Q: What is the target?

A: Competence protein ComFB from Clostridiaceae, possibly just one domain of it. The site is largely helical, with adjoining strand and loop residues.

Q: The binder is a nanobody, and both chains are numbered sequentially.

Target: MTLYNFMETEAKYHLKEVLNKYPTACKCEECKNDILAIALNNLPPKYISRSIGEVSSKLKSQLEGQFPADILRELTKATEIVIRNPRHK

Starting design: QVQLVESGGSLVQPGGSLRLSCAASGRSLSLLYMGWFRQAPGKEREFVAAIDLIFDTTNYADSAKGRFTLSRDNTKNTVYLQMNSLKPDDTAVYYCAADHGVRISRRPEDYVYWGQGTQVTVSS

Co-folded model of the target and the binder:
């Protein structure tokens, strides 16, 4: 049985779109993970189990509503933080 | 639902080349990786290669490194497996697979979507 936070999937799915707005941002794996960690820590988790196979209709409704805007906002904030606090000089 | 359709399997001589394609269609657009597995008669399904659909990072099985190349069409949900220097040992049904997980996996049980397979036969 696999338990995972579906918000991780959605955040990664949208990450490239956000990074395209910041051409100077470092796109290495470490910096991408820094951005994801900051953003995910500011988003409500959505744990699901792959062994039951199906995203519930309630979760699907939430994903079509406010979640994409919230995800994009938090990824944008996280990207700006990582740009201002670079681990690579 | 996501549907995966493979094409390009055929009979080819040893040393030859073949290009497989897998098109993803359906309602879900949150697929994070797609890949290829293969199954020879009497064998377990084995990992061949996978690609991260967001950043295009690839992962190859040792048997595929240097001979097979994954790529994709950025304007479509299609991945390609270019297979060069084919050997009789490459004979198998090749399956396309995809998933929503954040990391590429080499395990078949970690993929929730599967195609029906395309036969590749390497024989003189």
């Amino acid at each position: 049985m696999t338990l995972y936070n579906f918000m991780e999937t959605e955040a990664k799915y949208h990450l490239k779109e956000v990074l395209n707005k910041y051409p100077t941002a470092c796109k290495c794996e470490e910096c991408k993970n820094d951005i994801l960690a900051i953003a995910l820590n500011n988003l409500p988790p959505k744990y699901i189990s792959r062994s039951i196979g199906e995203v519930s209709s309630k979760l699907k409704s939430q994903l079509e509503g406010q979640f994409p805007a919230d995800i994009l906002r938090e990824l944008t904030k996280a990207t700006e933080i990582v740009i201002r606090n670079p681990r690579h000089k | 639902q996501v549907q995966l359709v493979e094409s390009g399997g055929s009979l080819v001589q040893p040393g030859g080349s073949l290009r497989l394609s897998c098109a993803a269609s359906g309602r879900s657009l949150s697929l994070l990786y797609m890949g290829w597995f293969r199954q020879a008669p009497g064998k377990e399904r084995e990992f061949v290669a996978a690609i991260d659909l967001i950043f295009d990072t690839t992962n190859y099985a040792d048997s595929a490194k240097g001979r097979f190349t994954l790529s994709r069409d950025n304007t479509k949900n299609t991945v390609y497996l270019q297979m060069n220097s084919l050997k009789p040992d490459d004979t198998a049904v090749y399956y396309c697979a995809a998933d929503h997980g954040v990391r590429i996996s080499r395990r078949p049980e970690d993929y929730v979507y599967w195609g029906q397979g395309t036969q590749v036969t390497v024989s003189s």

What kind of evidence is there?

A: Every structure and binding outcome here is computed, not measured.

Q: In the binder, Leu29 grazes target Tyr13, and Phe55 rests against target Lys12, Leu15, Lys16, Leu19 and Lys32. Might Leu29Met with Phe55Tyr bind more poorly?

A: Yes, far poorer binding is expected, with no reliable pose. The added hydroxyl may not suit a patch of leucines and lysine stems.

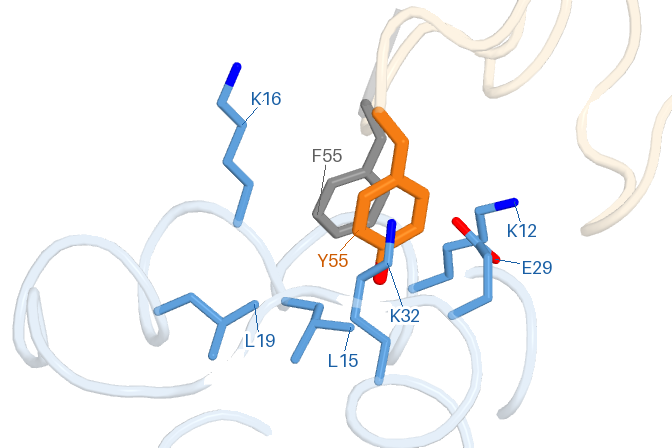
Phe55Tyr (old side chain gray, new orange) overlaid on the earlier pose, near target Lys12, Leu15 and Leu19 (blue). The close-ups each come from a single predicted structure, whose polar contacts are dashed; some don't hold up in repeat predictions, and the text doesn't count them.

Q: Binder Ser30 hydrogen-bonds to target Glu10; Gly101 has no steady contact. Should Ser30Gly with Gly101Tyr go into affinity maturation?

A: No, predicted binding collapses, leaving the placement uncertain. Losing the serine hydroxyl or crowding CDR3 could be responsible.

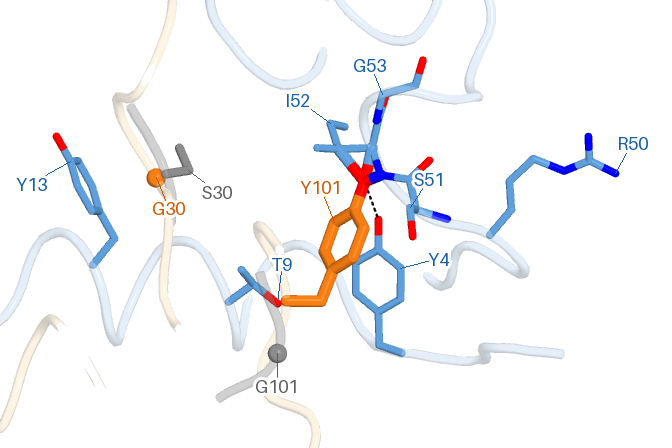
Gly101Tyr and Ser30Gly, with target Tyr4, Thr9, Tyr13 and Arg50.

Q: Neither binder Thr57 nor Asp110 steadily touches the target. Does binding survive Thr57Val with Asp110Leu intact?

A: No, it is predicted to weaken sharply, and no convincing complex forms. The contacts don't explain why.

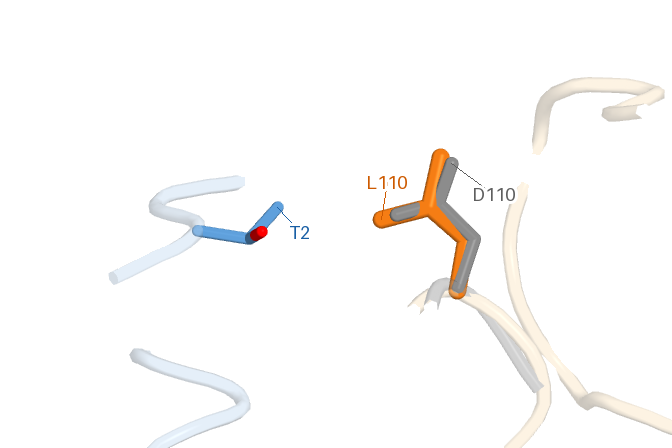
Asp110Leu overlaid on the earlier pose, near target Thr2.

Q: Binder Leu32 lies against target Thr9, Lys12 and Tyr13, while Ser30 bonds to target Glu10. Would Ser30Leu with Leu32Met strengthen or weaken binding?

A: It is predicted to weaken it greatly, with no dependable pose. Leucine cannot hydrogen-bond to the glutamate through its side chain, which may contribute.

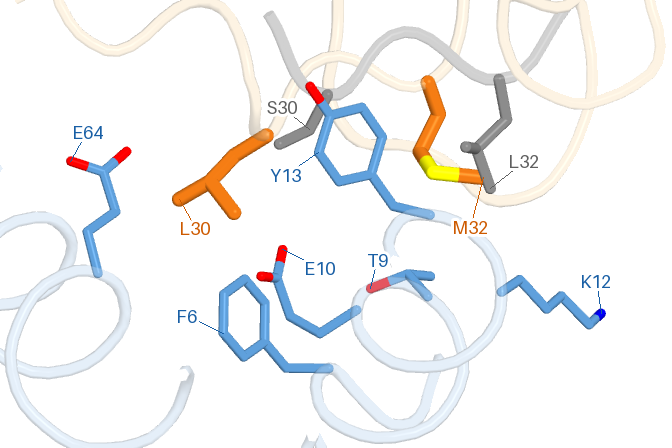
Ser30Leu and Leu32Met, with target Thr9, Glu10, Lys12 and Tyr13.

Q: Do Leu29Arg, at the light contact with target Tyr13, and Phe55Pro, on the leucine and lysine patch, make the binder stickier?

A: No, far less sticky in the model, which cannot place it confidently. Proline probably covers too little of that patch and may distort CDR2.

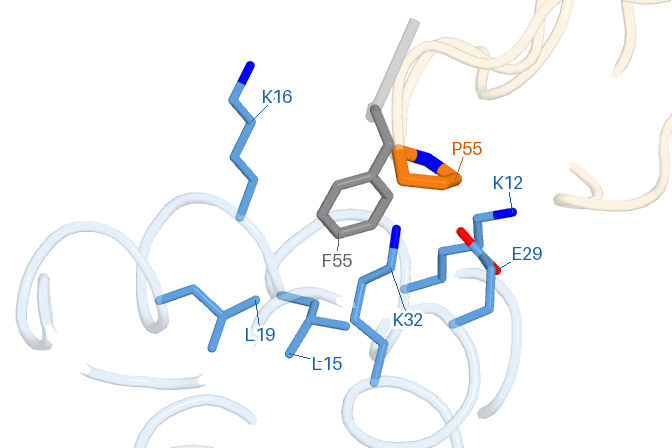
Phe55Pro overlaid on the earlier pose, near target Leu15, Lys16 and Leu19.

Q: Binder Val102 touches target Glu8 and Lys12, with a backbone hydrogen bond to the lysine. Suppose Val102Ile were introduced with Ser30Arg, at the Glu10 contact. What would happen?

A: Predicted binding improves, and this becomes the working design. Arg30 salt-bridges target Glu10, hydrogen-bonds to Tyr13 and reaches Glu64, while Ile102 keeps valine's contacts. Binder Leu29 gains target Phe6 and Lys60, and binder Ile54 gains a backbone bond to target Lys16. A long cation plausibly suits this acidic spot, though neither change is isolated.

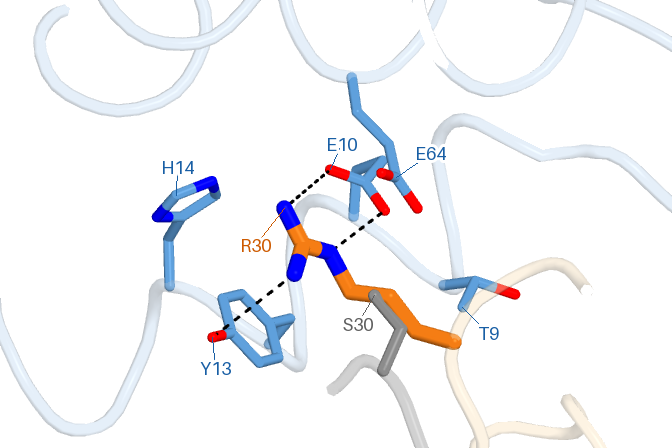
Ser30Arg, with target Glu10, Tyr13 and Glu64.

Q: Binder Ile54 now leans on target Tyr13 and Lys16, and binder Tyr113 on target Glu54. Might Ile54Gln with Tyr113Asn bind more poorly?

A: Yes, poorer binding is expected. Gln54 keeps Tyr13 and the backbone bond but stops packing against Lys16, and Asn113 loses contact. Binder Leu29 also leaves target Phe6. Reduced packing seems to outweigh a new salt bridge from Arg30 to target Glu64.

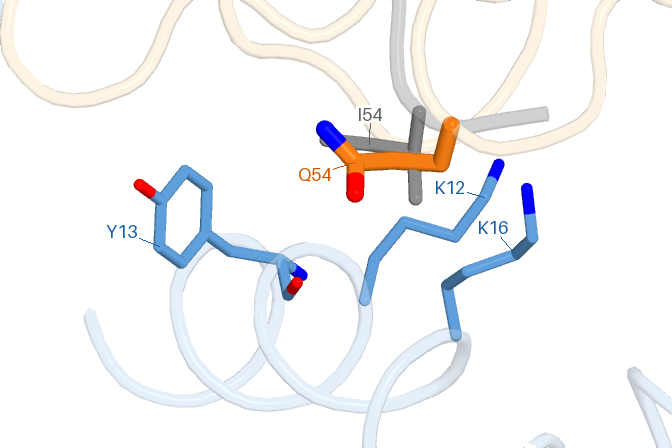
Ile54Gln, with target Lys12, Tyr13 and Lys16.

Q: Binder Ser28 hydrogen-bonds with target Gly53 and Lys60, and Phe55 covers its usual patch. Should Ser28Thr with Phe55Leu go forward?

A: No, predicted binding falls steeply, without a trustworthy pose. Leucine is hydrophobic too, so the ring's size and flatness may matter.

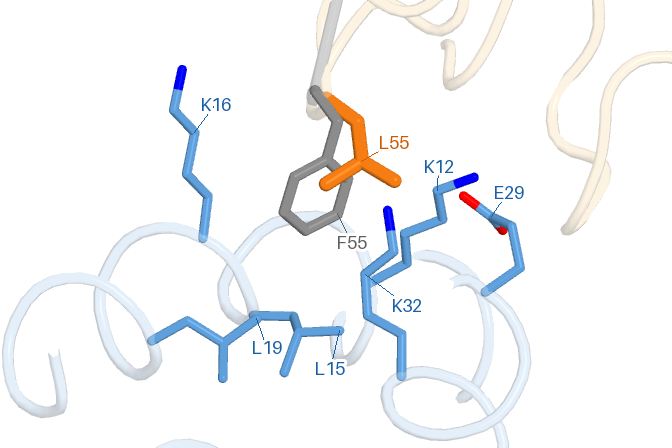
Phe55Leu overlaid on the earlier pose, near target Leu15, Lys16 and Leu19.

Q: Binder Asp56 skims target Lys16, and Ile102 sits on target Glu8 and Lys12. Does binding survive Asp56Asn with Ile102Tyr intact?

A: No, it weakens in the prediction. Tyr102 adds target Leu36 and a hydrogen bond to Asn33, but Asn56 loses contact and CDR1 lets go of target Lys60 and Glu64. The larger ring may shift the binder, or the lost charge may matter.

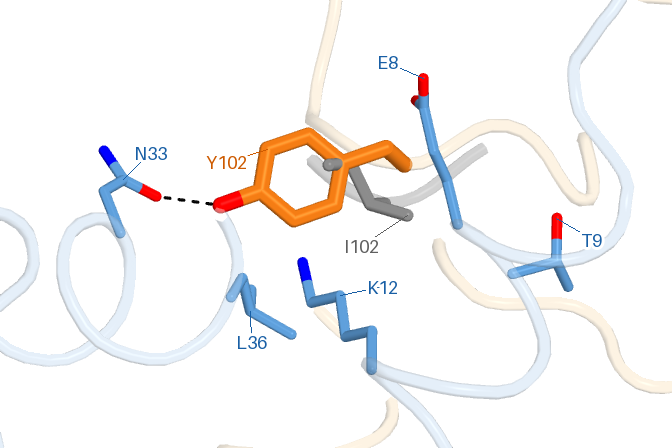
Ile102Tyr, with target Glu8, Lys12, Asn33 and Leu36.

Q: Binder Arg30 salt-bridges target Glu10, and binder Asp52 does the same with target Lys12. Would Arg30Lys with Asp52Asn strengthen or weaken binding?

A: It is predicted to weaken it drastically, with no settled pose. Asparagine cannot form the salt bridge, and lysine offers fewer hydrogen bonds than arginine; either could count.

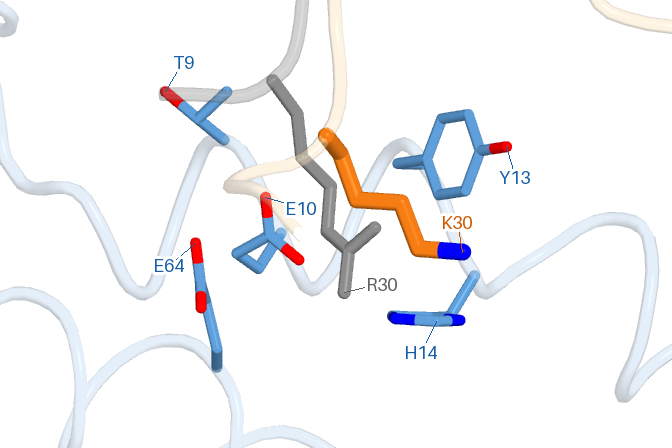
Arg30Lys, with target Glu10, Tyr13 and Glu64.

Q: Binder Arg103 just brushes target Lys12, which Phe55 also contacts. Do Phe55His and Arg103Lys make the binder stickier?

A: No, it is modelled as far less sticky and cannot be placed reliably. Histidine's ring is perhaps too small and polar for the leucine patch.

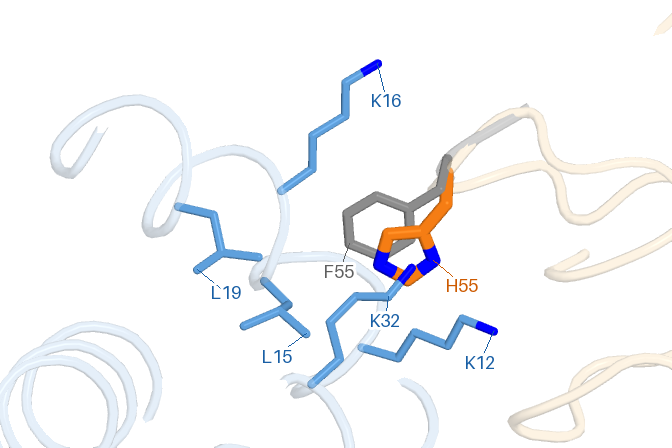
Phe55His overlaid on the earlier pose, near target Lys12, Leu15 and Leu19.

Q: Binder His100 touches target Tyr4 and bonds through its backbone to Thr9; binder Tyr33 has no steady contact. What would Tyr33Ile with His100Phe do?

A: Predicted binding improves, giving a new working design. Phe100 keeps both contacts and adds target Phe6, Ile48 and Arg50, although CDR1 loses a bond to Lys60 and packing against Glu64. A nonpolar ring probably suits this largely hydrophobic cluster. Ile33 makes no steady contact but could help indirectly.

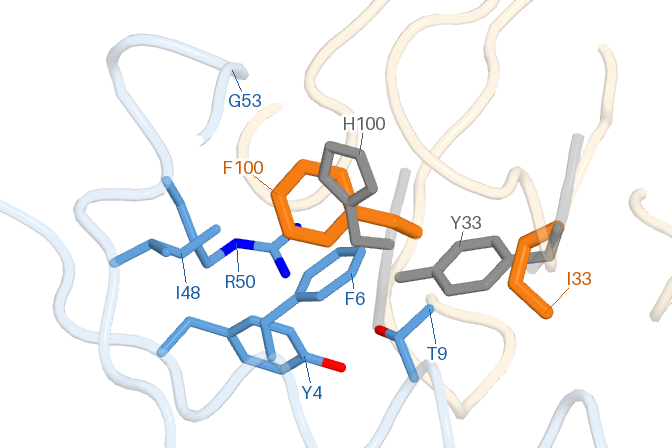
His100Phe and Tyr33Ile, with target Tyr4, Phe6, Ile48 and Arg50.

Q: Binder Arg103 now has no steady partner, and Asp110 makes a backbone hydrogen bond to target Arg50. Might Arg103Thr with Asp110Gln bind more poorly?

A: No, similar binding is expected, and the working design stays. Thr103 has no partner either, and Gln110 only grazes Arg50, suggesting that bond is dispensable.

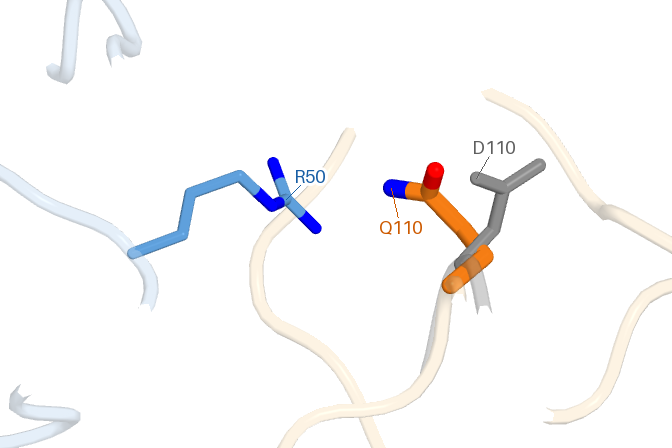
Asp110Gln, with target Arg50.

Q: Binder Leu32 and Phe55 both press on target Lys12, the former also on Thr9 and Tyr13. Should Leu32Tyr with Phe55Arg go forward?

A: No, predicted binding drops heavily, with no credible pose. Arginine may be repelled by the target's lysines, and tyrosine may be too bulky.

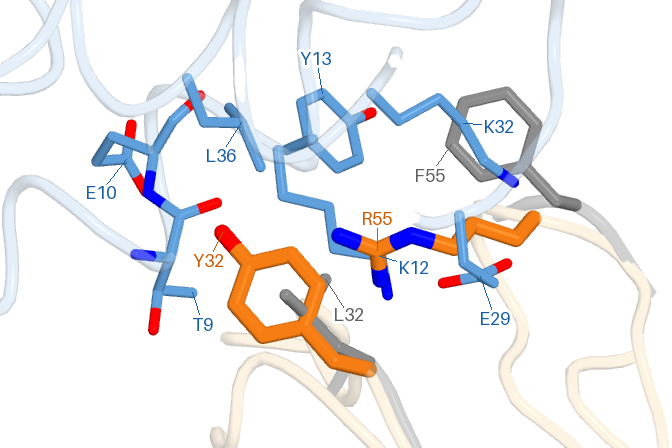
Leu32Tyr and Phe55Arg overlaid on the earlier pose, near target Lys12, Tyr13 and Lys32.

Q: Binder Pro108 has no steady contact, and Asp110 has its bond to target Arg50. Does binding survive Pro108Glu with Asp110Gln intact?

A: Yes, it is predicted to stay about the same, so neither is adopted. Glu108 finds no partner and Gln110 again skims Arg50; this stretch appears peripheral.

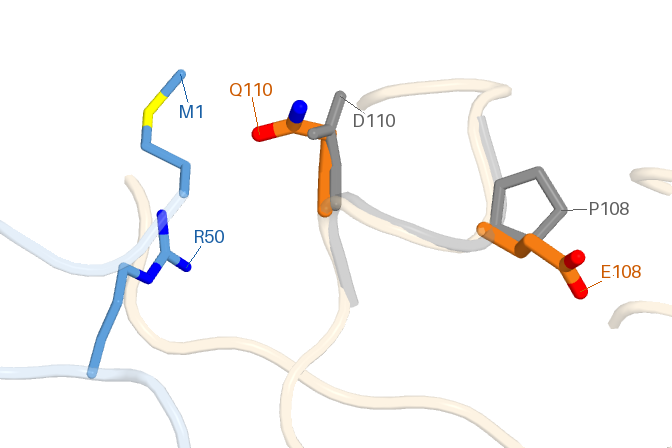
Asp110Gln and Pro108Glu, with target Met1 and Arg50.

Q: Binder Asp99 salt-bridges target Arg50, and Phe100 sits among target Tyr4, Phe6, Ile48 and Arg50. Would Asp99Leu with Phe100Lys strengthen or weaken binding?

A: It is predicted to weaken it severely, leaving the pose unresolved. Removing an acid and adding a cation beside Arg50 probably both hurt.

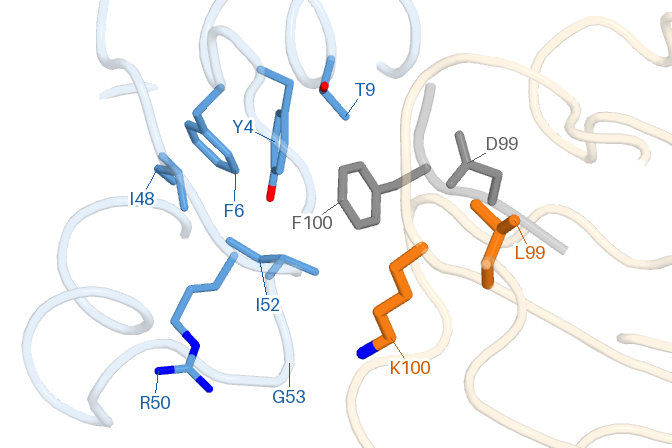
Phe100Lys and Asp99Leu, with target Tyr4, Phe6, Ile48 and Arg50.

Q: Binder Ser28 now only brushes target Gly53 and Lys60, while Leu32 contacts target Thr9, Lys12 and Tyr13. Do Ser28Pro and Leu32Ile make the binder stickier?

A: Yes, stickier in the model, and both are kept. Pro28 restores the backbone bond to Lys60, Ile32 keeps leucine's partners, and binder Val2 and Arg27 engage target Glu54. Proline may stiffen CDR1 in a useful shape, though the two effects cannot be separated.

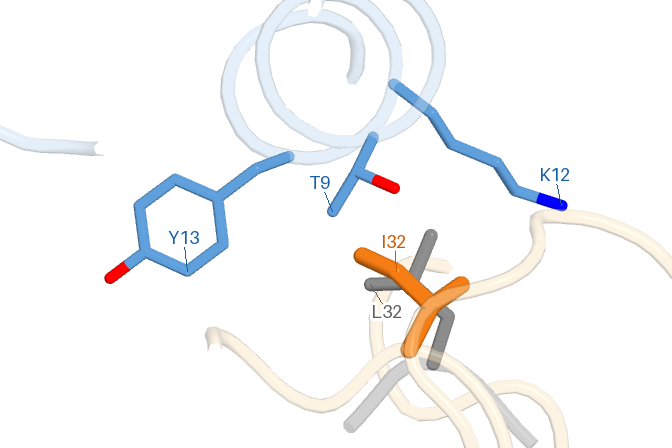
Leu32Ile, with target Thr9, Lys12 and Tyr13.

Q: Which design is best overall?

A: That mutant, carrying Ser28Pro, Ser30Arg, Leu32Ile, Tyr33Ile, His100Phe and Val102Ile. It is predicted to bind far better than the start, with a confidently modelled interface.

Final design: QVQLVESGGSLVQPGGSLRLSCAASGRPLRLIIMGWFRQAPGKEREFVAAIDLIFDTTNYADSAKGRFTLSRDNTKNTVYLQMNSLKPDDTAVYYCAADFGIRISRRPEDYVYWGQGTQVTVSS

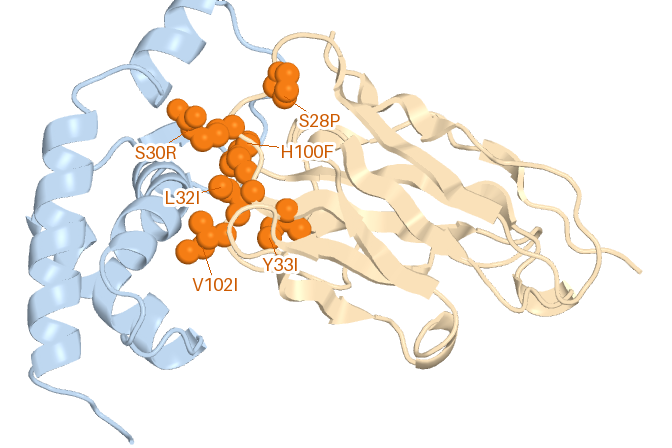
The final complex, target pale blue and binder pale orange, with side chains that differ from the start as orange spheres.

Q: What does this target want from a binder?

A: The predictions favor phenylalanine at binder position 55, against target Leu15, Leu19 and the neighboring lysines, and at 100, against target Tyr4, Phe6 and Ile48. They favor branched aliphatic side chains at binder positions 32, 54 and 102 around target Lys12 and Tyr13, with Pro28 and Leu29 in CDR1. Charges should be complementary: binder Arg30 to target Glu10, Arg27 to Glu54, Asp52 to Lys12 and Asp99 to Arg50.

They disfavor replacing Phe55, removing those acids, putting tyrosine at binder position 32 or 102, or putting lysine at 100. Binder positions 103 and 108 look tolerant, and 110 accepts glutamine. Since every mutant pairs two changes, these single-position preferences remain inferences.